Engineer: How does a nanobody grip a site where exposed hydrophobic side chains and open backbone lie beside a helix full of polar and charged groups? The target is bacterial ribosome-binding factor A.

Target sequence: MRRVDEAVRQVIGDAVAGDLKDPRVGFVTVTDVRTSADLRQSRVYVSVLGRSGRPSNQAERETTLEGLRSAHGFLQGRLAGELRLKRTPTLEFLYDETTDRALRVDELIAQEEPS

Starting nanobody: QVQLVESGGGLVQPGGSLRLSCAASGFTDGGIYIFYMGWFRQAPGQGLEAVAAIKLKSGYTYYADSVKGRFTISRDNSKNTLYLQMNSLRAEDTAVYYCAAGTSRGGSPYIGFNYWGQGTLVTVSS

Analyst: It has to cover the hydrophobic surface while finding partners for the polar groups. All structures and outcomes here are computed predictions, plausible but unverified by measurement. Numbering is sequential along each chain, not by an antibody scheme.

Engineer: Is the A53L variant better, worse or the same as the start for binding?

Analyst: The same, by prediction, so the start stays. In CDR2, alanine and leucine both rest against target Phe27, and the extra bulk finds no new partner. Binder Gly112 loses its backbone hydrogen bond to target Thr29.

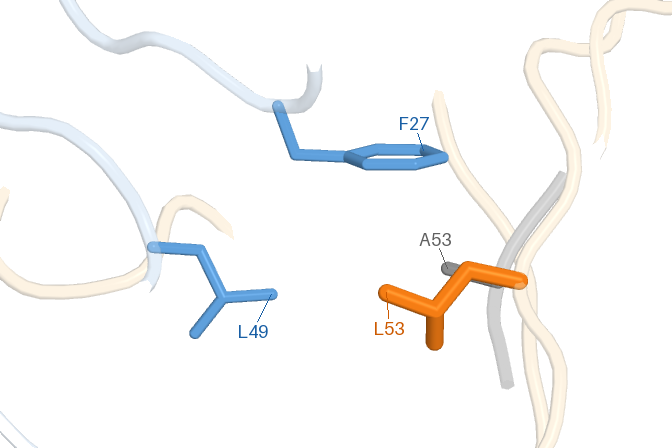
A53L near target Phe27 and Leu49, with the old side chain gray, the new one orange and target residues blue. In every panel, a dashed line is a polar contact in that particular model; the text goes by what most predictions agree on, which may be fewer bonds.

Engineer: Is the variant with Y62F and R105Y a tighter or looser binder?

Analyst: Tighter in the model, making it the best design so far. Without its hydroxyl, CDR2 residue 62 keeps target Phe27 and adds Leu49, Gly50, Arg51 and Gly53. CDR3 residue 105 keeps target Gln10 and trades a salt bridge with Asp14 for contact with Arg9 and Val30. Broader packing may explain the gain, but neither edit is isolated.

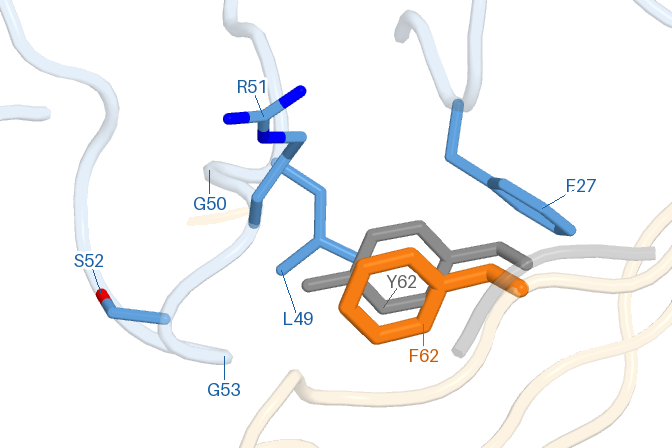
Y62F beside target Phe27 and the loop from Leu49 to Gly53.

Engineer: Weaker or stronger: the binder with T61L and F62Y?

Analyst: Neither, as computed, so both are dropped. CDR2 residue 61 makes no lasting contact either way. Binder Tyr62 covers target Phe27 and Leu49 and hydrogen-bonds to the backbone of Gly50 and Gly53, suggesting that either aromatic ring suits this spot.

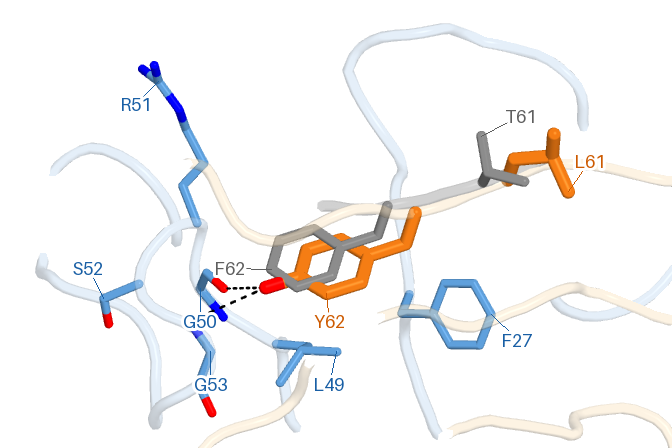
F62Y and T61L with target Phe27 and Leu49 to Gly53.

Engineer: Which direction does affinity move with K55W and G106W?

Analyst: Downward, the model predicts, and neither is kept. CDR2 Lys55 normally lies against target Phe27 and hydrogen-bonds to the Gly26 backbone, while CDR3 Gly106 skims target Thr29 to Thr31. Tryptophan may be too bulky at either position, but the variant cannot be placed reliably.

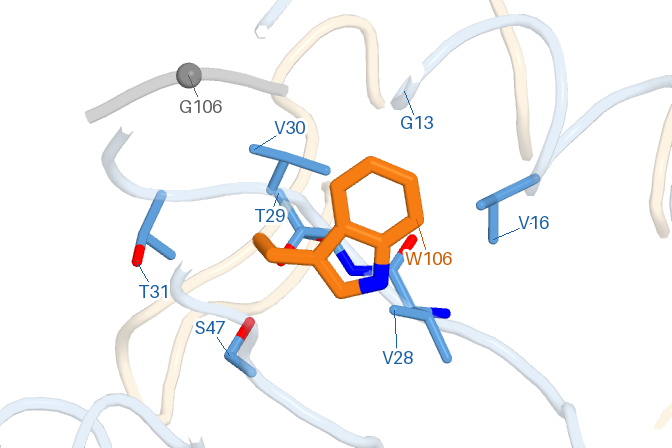
G106W laid onto the earlier design's pose, near target Val28 to Thr31.

Engineer: Predict the outcome of S108G on complex formation.

Analyst: It is predicted to be about unaffected, so serine stays. This CDR3 residue only brushes target Leu108 and Gln111, and glycine loses even that. Binder Ser104 also loses a hydrogen bond to the target's Asp14 backbone, at little apparent cost.

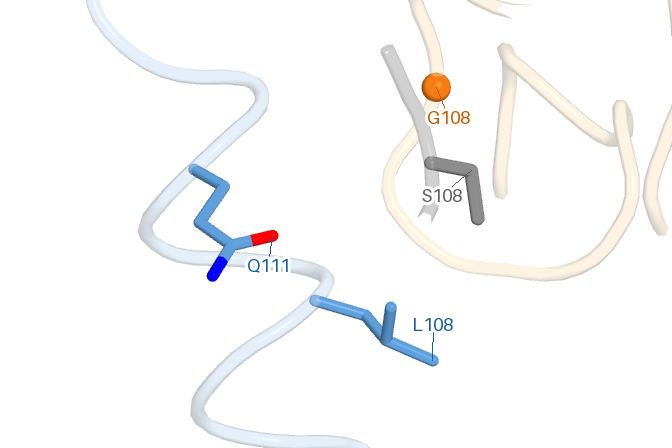
S108G near target Leu108 and Gln111.

Engineer: After F62V and G106S, does the nanobody bind more or less avidly?

Analyst: Less avidly, by prediction, so both are discarded. Binder Val62 reaches target Phe27 but not the Leu49 to Gly53 loop, where framework Glu49 and Asp65 also lose their hold. Binder Ser106 gains a backbone hydrogen bond with target Val30. Losing the ring plausibly outweighs that, though serine could share the blame.

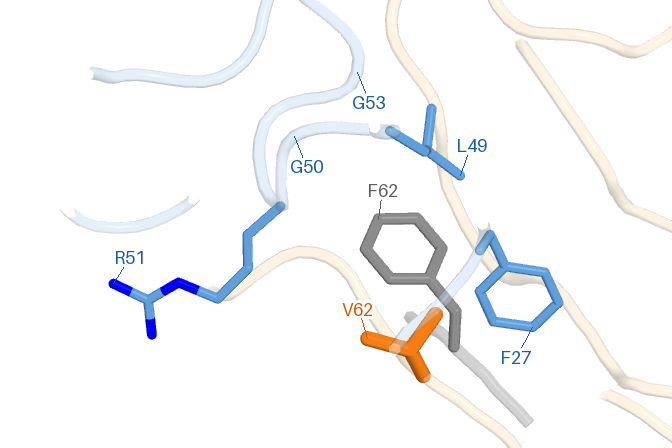
F62V with target Phe27, Leu49, Gly50, Arg51 and Gly53.

Engineer: Is Y36D better, worse or the same as the best design so far?

Analyst: Better in the model, and it is carried forward. CDR1 Tyr36 touches target Ala17, Phe27 and Val28 and hydrogen-bonds to the Val28 backbone; aspartate keeps only Phe27. The pose shifts, and binder Lys55 takes over the Ala17 contact and the Val28 bond. Binder Phe35 leaves target Ala17 and Gly18 for Gln10. The smaller side chain may let the nanobody settle more favorably.

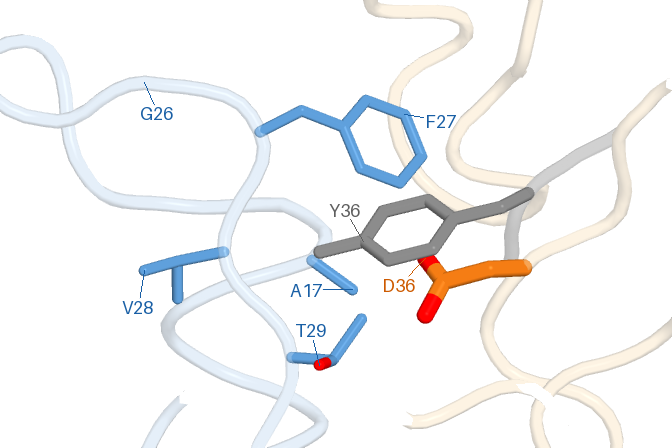
Y36D with target Ala17 and Gly26 to Thr29.

Engineer: Do I54Y and S58A make a tighter or looser binder?

Analyst: Looser, as computed, so neither stays. In CDR2, residue 54 only grazes target Phe27 either way. Binder Ala58 still meets target Gly18 but lacks serine's hydrogen bond to the Ala17 backbone. That loss may hurt, as may binder Lys68 approaching the likewise positive target Arg51.

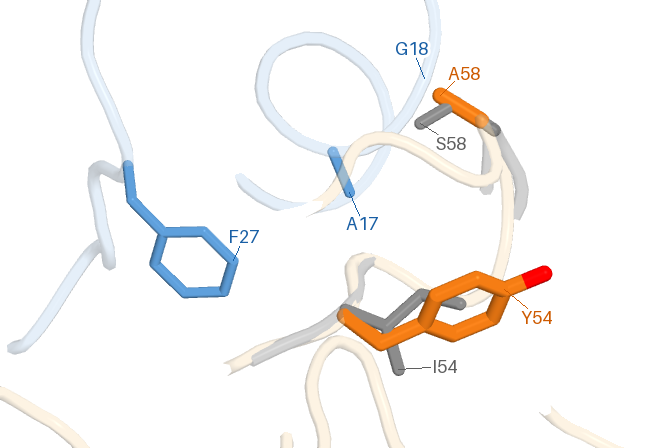
S58A and I54Y with target Ala17, Gly18 and Phe27.

Engineer: Weaker or stronger with F35S and S108G?

Analyst: Neither, the model says, and the pair is set aside. CDR1 residue 35 loses target Gln10, Gly13 and Asp14. Binder Ser108, which in this pose hydrogen-bonds to target Arg9 and touches Thr31, loses both as glycine. New contacts may compensate: binder Tyr105 bonds through its backbone to target Arg9, and binder Phe113 meets target Phe27.

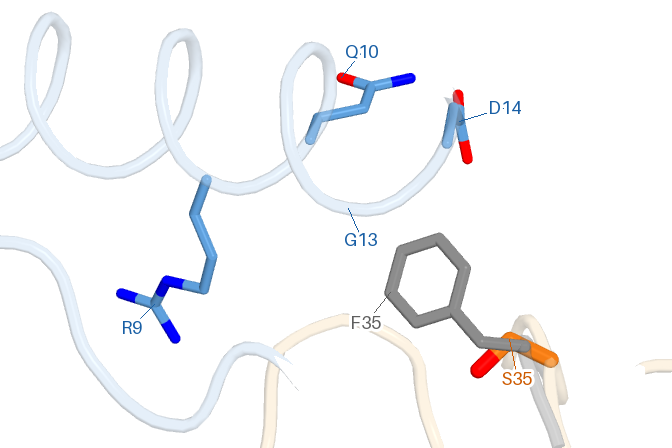
F35S with target Arg9, Gln10, Gly13 and Asp14.

Engineer: What does S108G alone now do to complex formation?

Analyst: It is predicted to change little, so the edit is not adopted this round. The bond to target Arg9 and the contact with Thr31 disappear again, suggesting they contribute little overall.

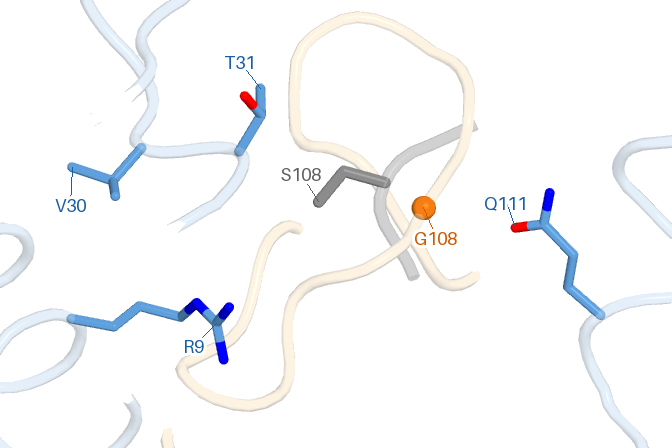
S108G with target Arg9, Val30, Thr31 and Gln111.

Engineer: After D36Y and G106I, is binding more or less avid?

Analyst: Less avid, as modelled, and both are rejected. Binder Tyr36 reclaims target Ala17 and the Val28 backbone from binder Lys55 as the pose shifts, while binder Ile106 meets target Thr29 and Thr31. Undoing the earlier gain probably contributes, though the isoleucine's share is unknown.

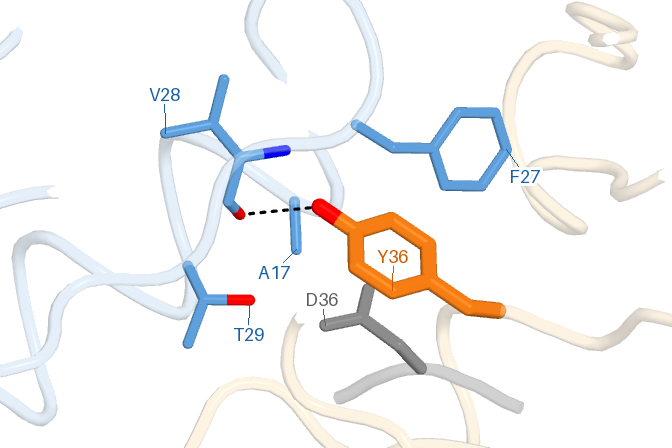
D36Y with target Ala17, Phe27, Val28 and Thr29.

Engineer: Is G112Y better, worse or the same for binding?

Analyst: Far worse, by prediction, so glycine stays. CDR3 Gly112 lightly touches target Thr29 and Thr31, whereas tyrosine lies against Leu103 in a shifted pose. Binder Phe35, Lys57 and Tyr98 lose target Gln10, Asp14 and Val105, respectively. There seems to be no room for a ring beside the strand.

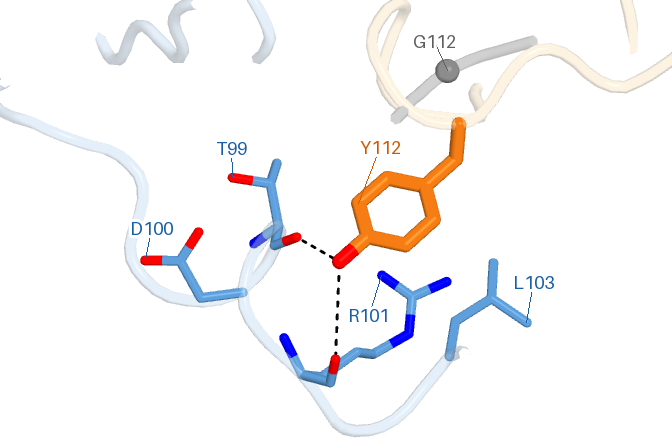
G112Y with the old binder laid onto the new pose, near target Thr99 to Arg101 and Leu103.

Engineer: Is the P109Y variant tighter or looser?

Analyst: Neither; predicted affinity roughly matches the best design so far, which stands. CDR3 residue 109 exchanges target Leu108 for Thr31, Thr99 and a hydrogen bond to Arg9, apparently an even trade.

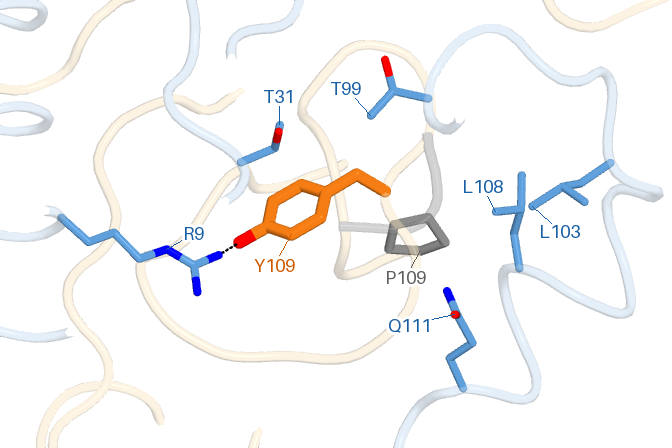
P109Y with target Arg9, Thr31, Thr99 and Leu108.

Engineer: Weaker or stronger with S108G and P109G?

Analyst: Stronger in the model, and both are kept. Serine's hold on target Arg9 and Thr31 and proline's on Leu108 give way to faint contact with Thr31, Thr99 and Leu108. Framework Leu48 gains a backbone hydrogen bond to target Arg54. Since S108G alone is neutral, P109G seems to matter, by itself or in combination. The contacts explain little; perhaps two glycines let CDR3 relax.

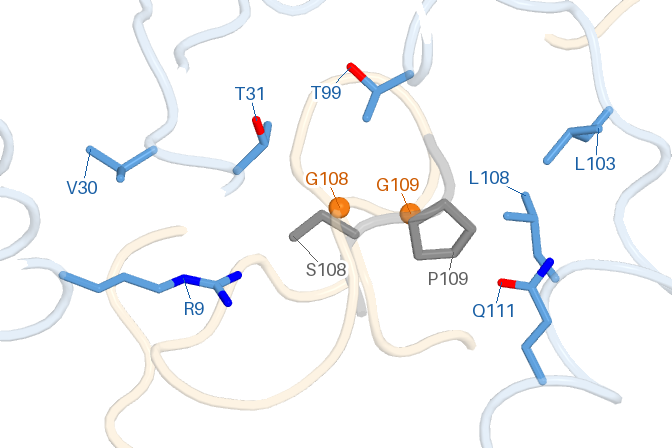
S108G and P109G with target Arg9, Thr31, Thr99 and Leu108.

Engineer: Which way does affinity move with K55L and T103Q?

Analyst: Sharply downward, by prediction, and both are dropped. Beforehand, binder Lys55 touches target Ala17 and Phe27 and bonds to the Val28 backbone, while the backbone of CDR3 Thr103 bonds to target Arg9. Leucine's side chain cannot donate a hydrogen bond, but with two edits and no dependable pose, the cause is uncertain.

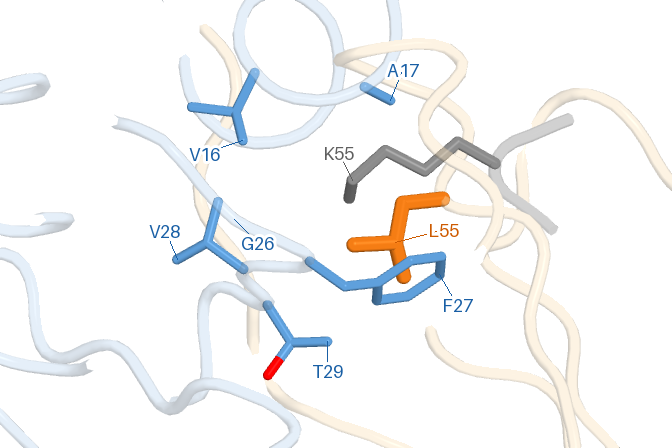
K55L laid onto the earlier design's pose, near target Ala17, Phe27 and Val28.

Engineer: Which design ranks best overall?

Analyst: The one carrying Y36D, Y62F, R105Y, S108G and P109G. It is predicted to bind far better than the start, with a confidently modelled interface.

Its sequence: QVQLVESGGGLVQPGGSLRLSCAASGFTDGGIYIFDMGWFRQAPGQGLEAVAAIKLKSGYTFYADSVKGRFTISRDNSKNTLYLQMNSLRAEDTAVYYCAAGTSYGGGGYIGFNYWGQGTLVTVSS

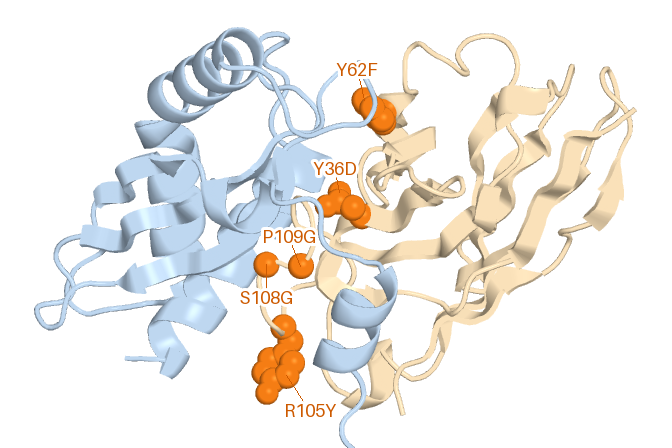
The whole complex, target pale blue and binder pale orange, with side chains that differ from the start as orange spheres.

Engineer: What does this target want from a binder?

Analyst: The predictions favor surrounding target Phe27 and Leu49 with hydrophobic side chains, here binder Tyr60, Phe62, Ile111 and Phe113, with a ring at 62. Framework Leu48, Tyr98 and Trp116 cover the target's Val105 and Leu108 patch. Binder Lys55 and Ser58 donate hydrogen bonds to target backbone, and binder Lys57 pairs with target Asp14 and Asp19.

They also favor compact binder residues: aspartate over tyrosine at 36, glycines at 108 and 109 together, and no ring at 112. Replacing binder Lys55 or Gly106 looks risky, although neither is changed alone. Extra contacts do not guarantee a predicted gain, and bulk that disturbs the pose is best avoided.